# Tuning a minibinder against a CBS domain-containing protein

The target is a CBS domain-containing protein.

Target sequence: MKQRVPVSQIMSKELVTLTPTQSLYEAERLFKKHNIRHIPVVEGDKLIGIVSYSDLLRISFADMTDGEEEVTSVVYDMYTIPQIMAKTPLTVSADTSIKEVAEILADQSFHSIPVVDNGRLVGLVTTTDLIKYLLEQY

Starting binder sequence: SEEEQERAELIALIILMIMQKIQQMQQEAEEEAARGNGEAARRLRREVERFHRAEQRLARRLERLARRAGIDPRRLFQKMQAELQ

Predicted starting complex, target first:
Amino acid sequence: MKQRVPVSQIMSKELVTLTPTQSLYEAERLFKKHNIRHIPVVEGDKLIGIVSYSDLLRISFADMTDGEEEVTSVVYDMYTIPQIMAKTPLTVSADTSIKEVAEILADQSFHSIPVVDNGRLVGLVTTTDLIKYLLEQY
Amino acid sequence: SEEEQERAELIALIILMIMQKIQQMQQEAEEEAARGNGEAARRLRREVERFHRAEQRLARRLERLARRAGIDPRRLFQKMQAELQ
């Protein structure tokens, strides 16, 4: 018997997130620590945006051979998370089926999608979550 | 190239933002000194120097990129100044 499974059953609920008042240094640390490419930005539990590692790299001057650290430190001090984040990220609801989520991930170059309920971030679904679910069906 | 143009525009925008911040911190340093807050004024002046060094390094990078890409720096800064407003 085929069964419609909501994404809420497989999504990650322990999330790496940023707040709008955190620094770009913290963002960089989280990208590197967790080896992730996107971090949701929240006020409380409300999703307000998403920061990509590529957005951070764009304003990074790591390719400078002299003075890179000083330039980057000034840039990181000058910019805020809200200034570099995408404000209208693609999301799904908690009752979106895993099939629908898989279709979105297959069609796009994404590895994860925030899961929201009335604008509130309730989880994150990843391609890894989908693979784990598939493996459980054997 | 379009990528070189976009990179030059970003660097120019950052330079303008740094210059604006320097002006703000210089004014704040003068205000703190007038209040007798010498430590706060010295701290702000040290930040001004740090920002100025970053601006100089970015300006040299922009000069090299603009020359390589055939970009007119005056038009570039005029464009980015308008976007900053």
């Amino acid at each position: 018997m085929k069964q419609r499974v909501p994404v809420s059953q497989i999504m990650s609920k322990e999330l790496v997130t940023l707040t709008p008042t955190q620094s770009l240094y913290e963002a960089e640390r989280l990208f590197k620590k967790h080896n992730i490419r996107h971090i949701p930005v929240v006020e409380g539990d409300k999703l307000i945006g998403i920061v990509s590692y590529s957005d951070l790299l764009r304003i990074s001057f790591a390719d400078m051979t002299d003075g890179e650290e000083e330039v980057t430190s000034v840039v990181y001090d000058m910019y805020t998370i809200p200034q570099i984040m995408a404000k209208t990220p693609l999301t799904v609801s908690a009752d979106t089926s895993i099939k629908e989520v898989a279709e979105i991930l297959a069609d796009q170059s994404f590895h994860s999608i925030p899961v929201v309920d009335n604008g509130r971030l309730v989880g994150l679904v990843t391609t890894t979550d989908l693979i784990k679910y598939l493996l459980e069906q054997y | 190239s379009e990528e070189e143009q976009e990179r030059a525009e970003l660097i120019a925008l950052i330079i303008l933002m740094i210059m604006q911040k320097i002006q703000q911190m210089q004014q704040e340093a003068e205000e703190e000194a007038a209040r007798g807050n010498g430590e706060a004024a010295r701290r702000l002046r040290r930040e001004v120097e740090r920002f100025h060094r970053a601006e100089q390094r970015l300006a040299r990078r922009l000069e090299r990129l603009a020359r390589r890409a055939g970009i007119d720096p005056r038009r570039l800064f005029q464009k980015m100044q308008a976007e900053l407003q």

All structures and effects on binding described here are computed predictions rather than measurements.

## Trial 1

The starting binder receives three mutations: arginine 7 to leucine, arginine 57 to leucine and leucine 58 to isoleucine. In brief, predicted binding is far worse.

Binder position 7 loses its hydrogen bond to the backbone of target Arg58 and its contact with target Phe61. Leucine at 57 still meets target Gly67 and Val71 but cannot form the salt bridges to Asp66 and Glu70, while position 58 keeps its partners. The lost polar contacts may contribute, although no mutation is tested alone.

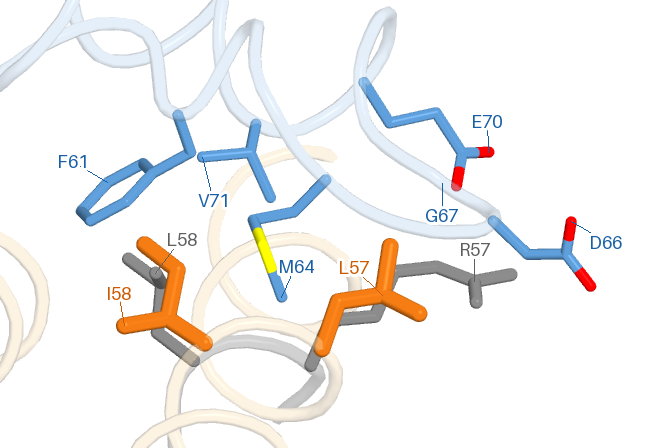
Arginine 57 to leucine and leucine 58 to isoleucine, with old side chains gray, new ones orange and target residues, including Phe61, Asp66, Glu70 and Val71, blue. These views use one predicted model apiece and draw its polar contacts as dashes; the discussion ignores those that don't recur across predictions.

## Trial 2

Mutating isoleucine 11 to methionine, phenylalanine 51 to tyrosine and arginine 61 to tyrosine in the starting design yields a binder predicted to be tighter.

The flexible binder Met11 keeps target Phe61 and also reaches Met64. Binder Tyr51 adds target Met78 to its contact with Val74. Binder Tyr61 gives up a salt bridge to target Asp63, but lies against Met64 and Thr65 and hydrogen-bonds to Glu68. Broader coverage of the target's nonpolar methionines plausibly helps. All three mutations are carried forward.

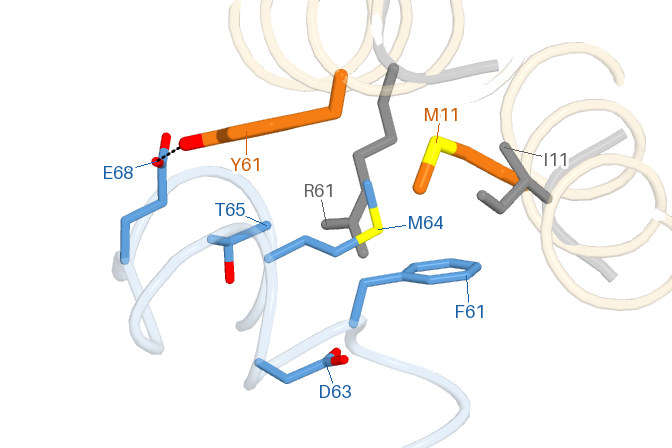
Arginine 61 to tyrosine and isoleucine 11 to methionine, with target Phe61, Asp63, Met64, Thr65 and Glu68.

## Trial 3

This variant combines arginine 7 to asparagine, leucine 10 to isoleucine and alanine 54 to isoleucine. Against the best design so far, it is predicted to bind far more weakly.

The original residues contact target Asp63, Phe61 and Val74, respectively. The variant cannot be placed reliably on the target, so its contacts are unknown. One possibility is that a branched side chain at 54 crowds a space suited to alanine.

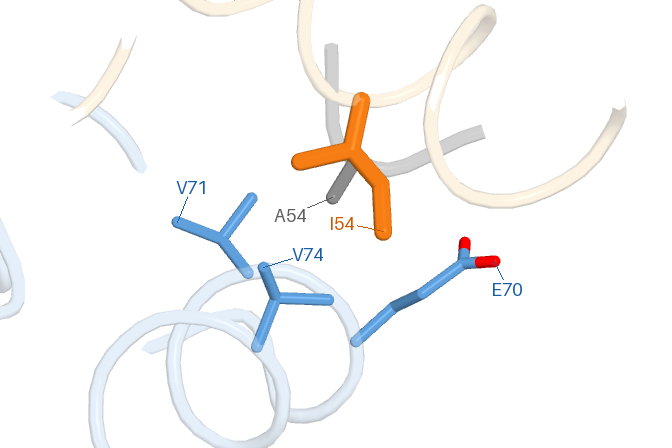
Alanine 54 to isoleucine, with target Glu70, Val71 and Val74.

## Trial 4

According to the structural model, mutating arginine 7 to lysine, arginine 50 to aspartate and arginine 53 to methionine decreases binding.

Binder Lys7 preserves the salt bridge to target Asp63. Position 50, however, loses its hydrogen bond to target Ser73 and its salt bridge to Asp77, and now only grazes Val74. Binder Met53 touches target Glu70 without pairing with its charge. This acidic stretch of the target probably prefers the two arginines.

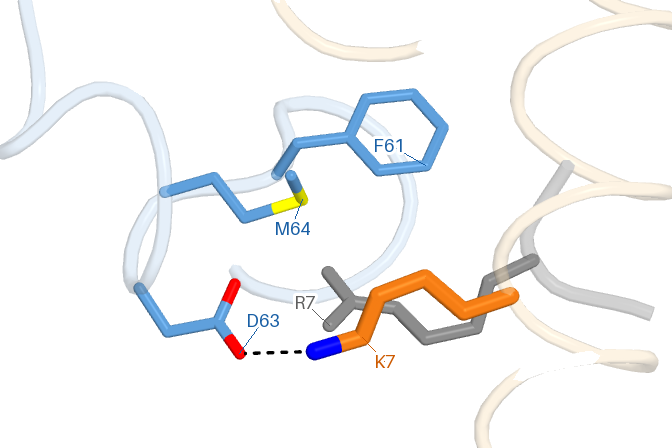
Arginine 7 to lysine, with target Phe61, Asp63 and Met64.

## Trial 5

Binding is next examined for isoleucine 18 to methionine, tyrosine 51 to methionine and arginine 57 to asparagine. The computed result is a large loss relative to the best design so far.

Binder Met18 retains target Val74 and Met78, whereas position 51 loses Met78. The short binder Asn57 replaces salt bridges to target Glu68 and Glu70 with hydrogen bonds and no longer reaches Val71. Reduced packing at 51 and 57 is a plausible cause.

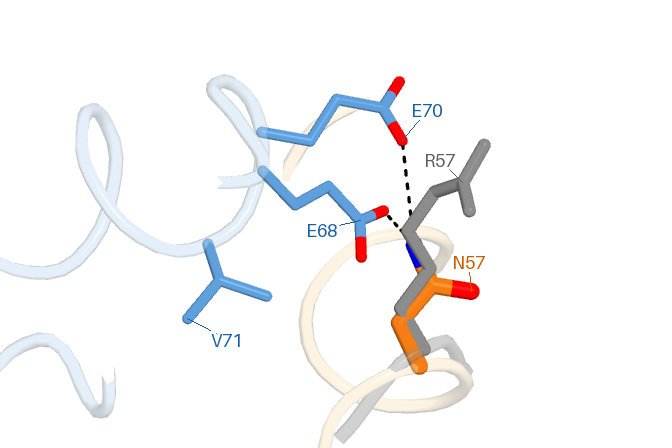
Arginine 57 to asparagine, with target Glu68, Glu70 and Val71.

## Trial 6

The mutations are methionine 17 to phenylalanine and isoleucine 18 to phenylalanine. In a word, the prediction is worse.

Binder Phe17 rests against target Met78, which the methionine only brushes, and binder Phe18 adds target Val75 to Val74 and Met78. These added contacts do not explain the loss, but they show that touching more of the target need not improve a design.

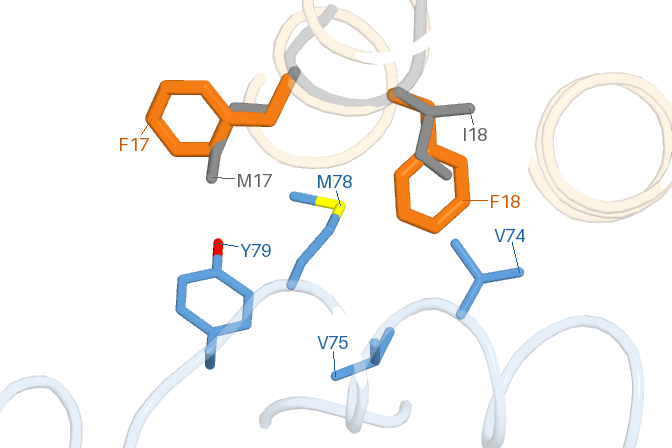
Isoleucine 18 to phenylalanine and methionine 17 to phenylalanine, with target Val74, Val75, Met78 and Tyr79.

## Trial 7

Arginine 53 to lysine and leucine 58 to valine, applied together, yield a looser binder in the model.

Although still positive, binder Lys53 meets target Glu70 without forming arginine's salt bridge. Binder Val58 touches target Phe61 as well as Val71, while elsewhere binder Met11 loses target Met64 and binder Arg57 loses its salt bridge to target Glu68. Even conservative substitutions appear able to disturb the surrounding fit.

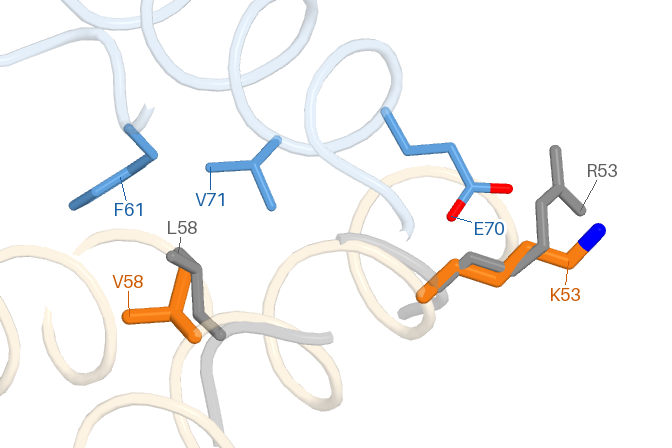
Leucine 58 to valine and arginine 53 to lysine, with target Phe61, Glu70 and Val71.

## Trial 8

Here the binder carries arginine 7 to methionine, arginine 53 to proline and leucine 58 to isoleucine. Compared with the best design so far, it is expected to bind much more weakly.

The salt bridges to target Asp63 and Glu70 from positions 7 and 53 disappear. Binder Met7 and Ile58 both gain contact with target Phe61, apparently without compensating. Proline, which lacks a backbone amide hydrogen, may also strain the binder's second helix.

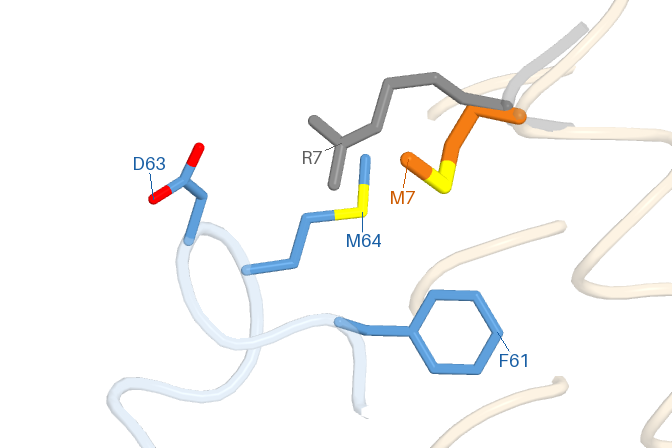
Arginine 7 to methionine, with target Phe61, Asp63 and Met64.

## Trial 9

In the structural model, mutating leucine 10 to serine and methionine 17 to isoleucine leaves binding about the same.

Binder Ser10 still meets target Phe61, and position 17 remains in only glancing contact with target Met78. These first-helix sites seem to allow some variation. With no gain, neither mutation is kept.

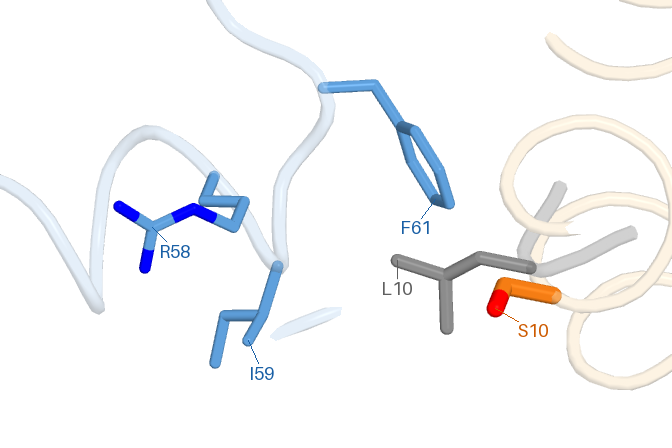
Leucine 10 to serine, with target Arg58, Ile59 and Phe61.

## Trial 10

For leucine 10 to isoleucine, arginine 50 to serine and tyrosine 51 to valine, the predicted result is a large loss of binding.

No dependable arrangement of the complex emerges, so new contacts cannot be assigned. Before mutation, binder Leu10 touches target Phe61, while binder Arg50 and Tyr51 together cover target Ser73, Val74, Asp77 and Met78. Serine and valine are probably too short to span that patch.

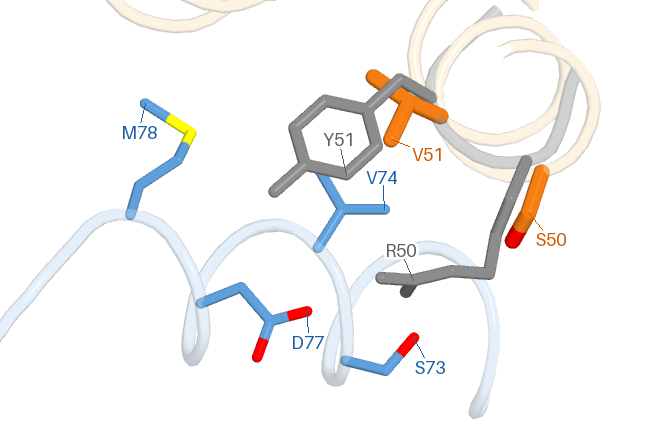
Arginine 50 to serine and tyrosine 51 to valine, with target Ser73, Val74, Asp77 and Met78.

## Trial 11

This trial pairs isoleucine 14 to valine with isoleucine 18 to methionine. Summed up in a word, predicted binding is better.

Binder Val14 keeps target Phe61 and gains Tyr79, while binder Met18 meets the same target Val74 and Met78 as its predecessor. A smaller residue and a more flexible one may let the first helix settle against this hydrophobic surface. Met18 also appears in trial 5, which suggests that the loss there comes from its companions. Both mutations are carried forward.

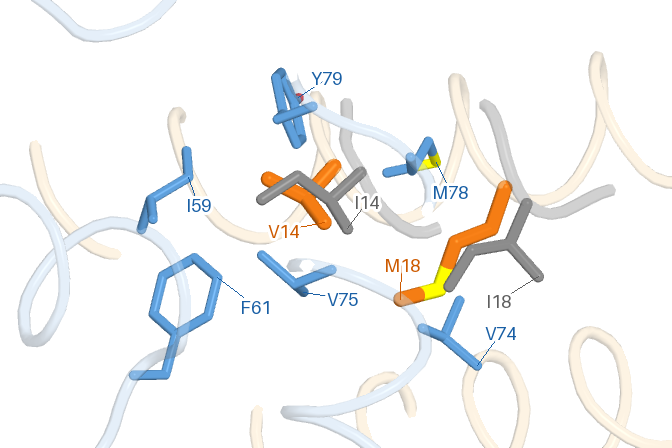
Isoleucine 14 to valine and isoleucine 18 to methionine, with target Phe61, Val74, Met78 and Tyr79.

## Trial 12

Applying methionine 11 to alanine and arginine 57 to tyrosine yields a binder predicted to be roughly equivalent to the best design so far.

Binder Ala11 keeps target Phe61 but loses Met64. Position 57 trades target Val71 and the Glu68 salt bridge for contacts with Asp66, Gly67 and Glu70. A charge at 57 thus seems dispensable, perhaps because a broad ring supplies packing instead. Neither mutation is retained.

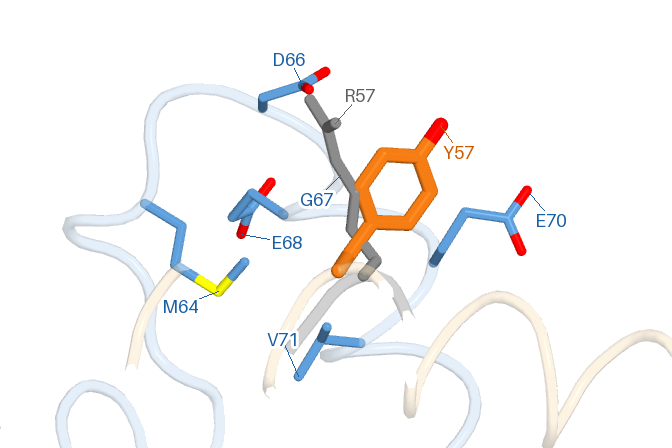
Arginine 57 to tyrosine, with target Asp66, Gly67, Glu68, Glu70 and Val71.

## Trial 13

The next variant has arginine 7 to tyrosine and alanine 66 to glycine. Set beside the best design so far, it is predicted to bind about equally well.

Binder Tyr7 replaces the salt bridge to target Asp63 with a hydrogen bond and lies against Arg58 and Phe61 as well as Met64. The extra packing may offset the lost charge pair. Binder position 66 makes no lasting target contact in either form. The mutations are not kept.

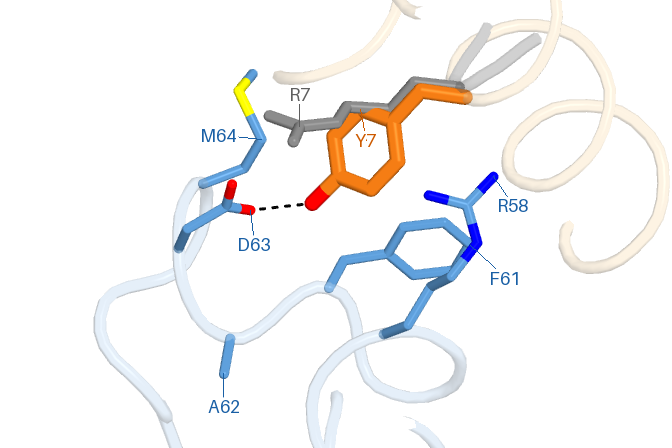
Arginine 7 to tyrosine, with target Arg58, Phe61, Asp63 and Met64.

## Trial 14

According to the model, combining methionine 18 to leucine, leucine 58 to valine and arginine 68 to tyrosine sharply decreases binding.

Position 18 keeps its partners, binder Val58 adds target Val71, and position 68 loses a faint contact with target Met64. These changes hardly explain so large a drop. Indirect effects may matter, since binder Tyr51 loses target Met78 and binder Leu65 loses target Met64.

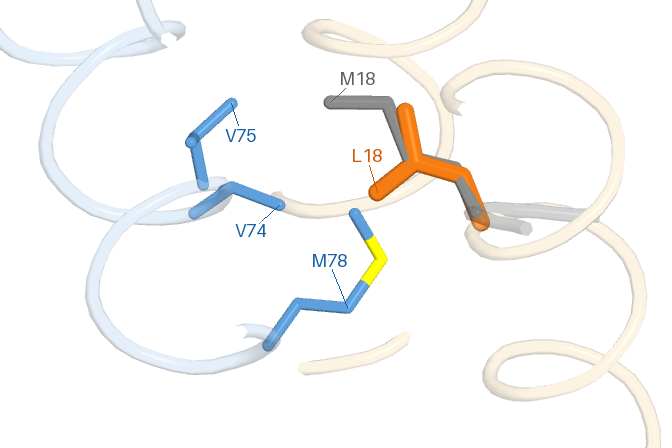
Methionine 18 to leucine, with target Val74, Val75 and Met78.

## Trial 15

Binding is assessed for alanine 54 to leucine, tyrosine 61 to isoleucine and arginine 68 to tryptophan. The computed outcome is a large loss against the best design so far.

Binder Ile61 keeps target Met64 but loses Thr65 and the hydrogen bond to Glu68, and binder Trp68 finds no stable partner. Binder Leu54 adds target Glu70, while nearby binder Arg50 loses its hydrogen bond to target Ser73. Crowding at 54 and the missing tyrosine could both contribute.

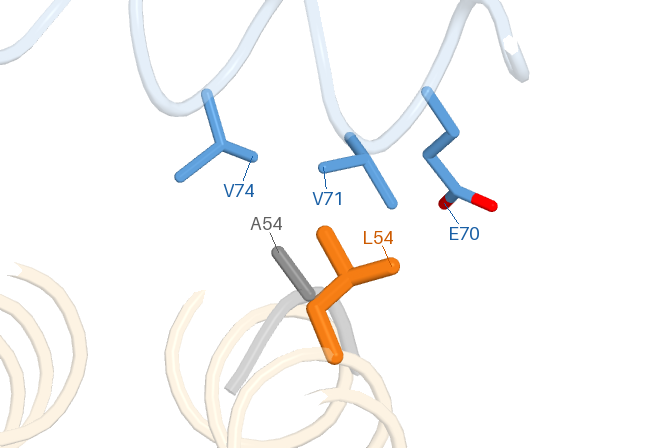
Alanine 54 to leucine, with target Glu70, Val71 and Val74.

## Trial 16

For methionine 11 to phenylalanine with tyrosine 51 to phenylalanine, the one-word verdict on predicted binding is worse.

Binder Phe11 keeps target Phe61 and Met64. Position 51, without its hydroxyl, retains target Val74 but loses Met78, reversing the gain in trial 2. Binder Tyr61 also loses its hydrogen bond to target Glu68. This supports tyrosine at 51, although the ring at 11 may share responsibility.

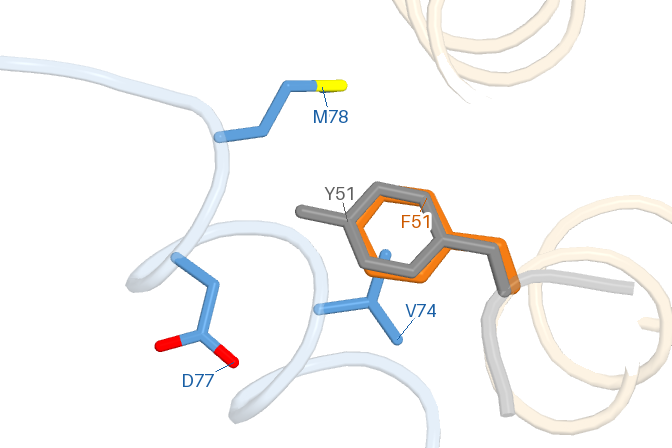
Tyrosine 51 to phenylalanine, with target Val74, Asp77 and Met78.

## Trial 17

Methionine 11 to valine, arginine 57 to asparagine and leucine 58 to tryptophan together yield a binder predicted to be far looser.

The original residues contact target Phe61, Met64, Glu68 and Val71, but the variant's placement is too uncertain for comparison. Tryptophan may be too bulky beside target Phe61, and asparagine at 57 also accompanies the loss in trial 5.

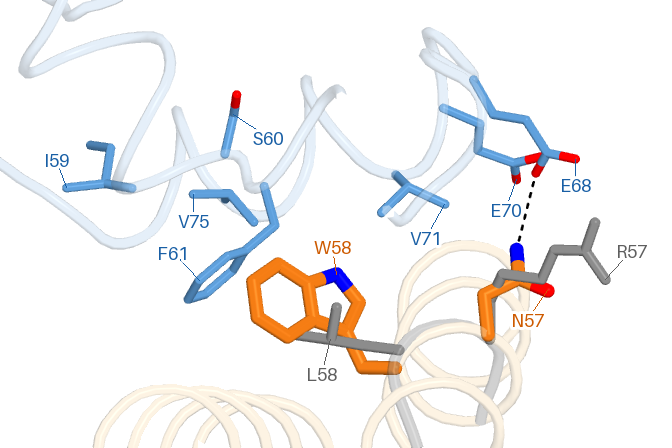
Leucine 58 to tryptophan and arginine 57 to asparagine, with target Phe61, Glu68, Glu70 and Val71.

## What the target wants from a binder

The best design overall comes from trial 11 and is predicted to bind better than the start. It carries isoleucine 11 to methionine, isoleucine 14 to valine, isoleucine 18 to methionine, phenylalanine 51 to tyrosine and arginine 61 to tyrosine.

Final binder sequence: SEEEQERAELMALVILMMMQKIQQMQQEAEEEAARGNGEAARRLRREVERYHRAEQRLARYLERLARRAGIDPRRLFQKMQAELQ

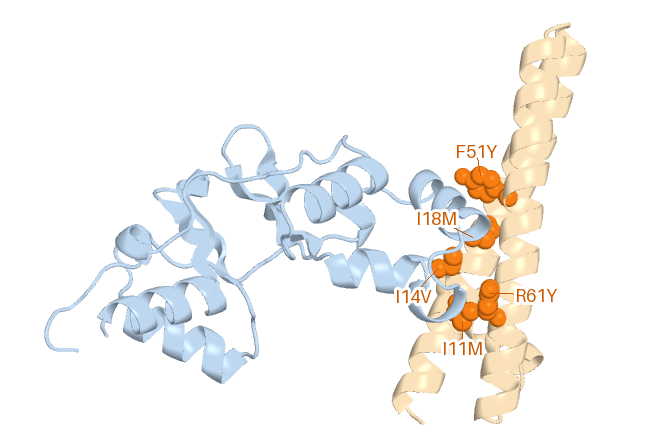
The final complex, with the target pale blue, the binder pale orange and side chains that differ from the start as orange spheres.

The predictions favor two helices presenting a hydrophobic center with polar edges. Because every trial combines mutations, the preferences of single positions remain inferences. On the first helix, moderately sized nonpolar residues, Met11, Val14 and Met18, cover target Phe61, Met64, Val74, Met78 and Tyr79. On the second, the favored residues are a small alanine at 54 against target Val74, leucine at 58 against target Phe61, and tyrosines at 51 and 61, which reach target Met78 and Glu68, respectively.

At the edges, the predictions favor arginines at binder positions 50 and 53, paired with target Asp77 and Glu70. Positions 7 and 57 accept either arginine or tyrosine, both long enough to combine packing with a polar tip. Serine at 10, alanine at 11 and isoleucine at 17 are also tolerated in the combinations tried.

The predictions argue against enlarging binder Ala54, replacing Leu58, giving up Tyr51 or Tyr61, removing the arginines at 50 and 53, or introducing phenylalanine at 11, 17 or 18. Every variant with such a change is predicted to bind more weakly, even when it gains contacts.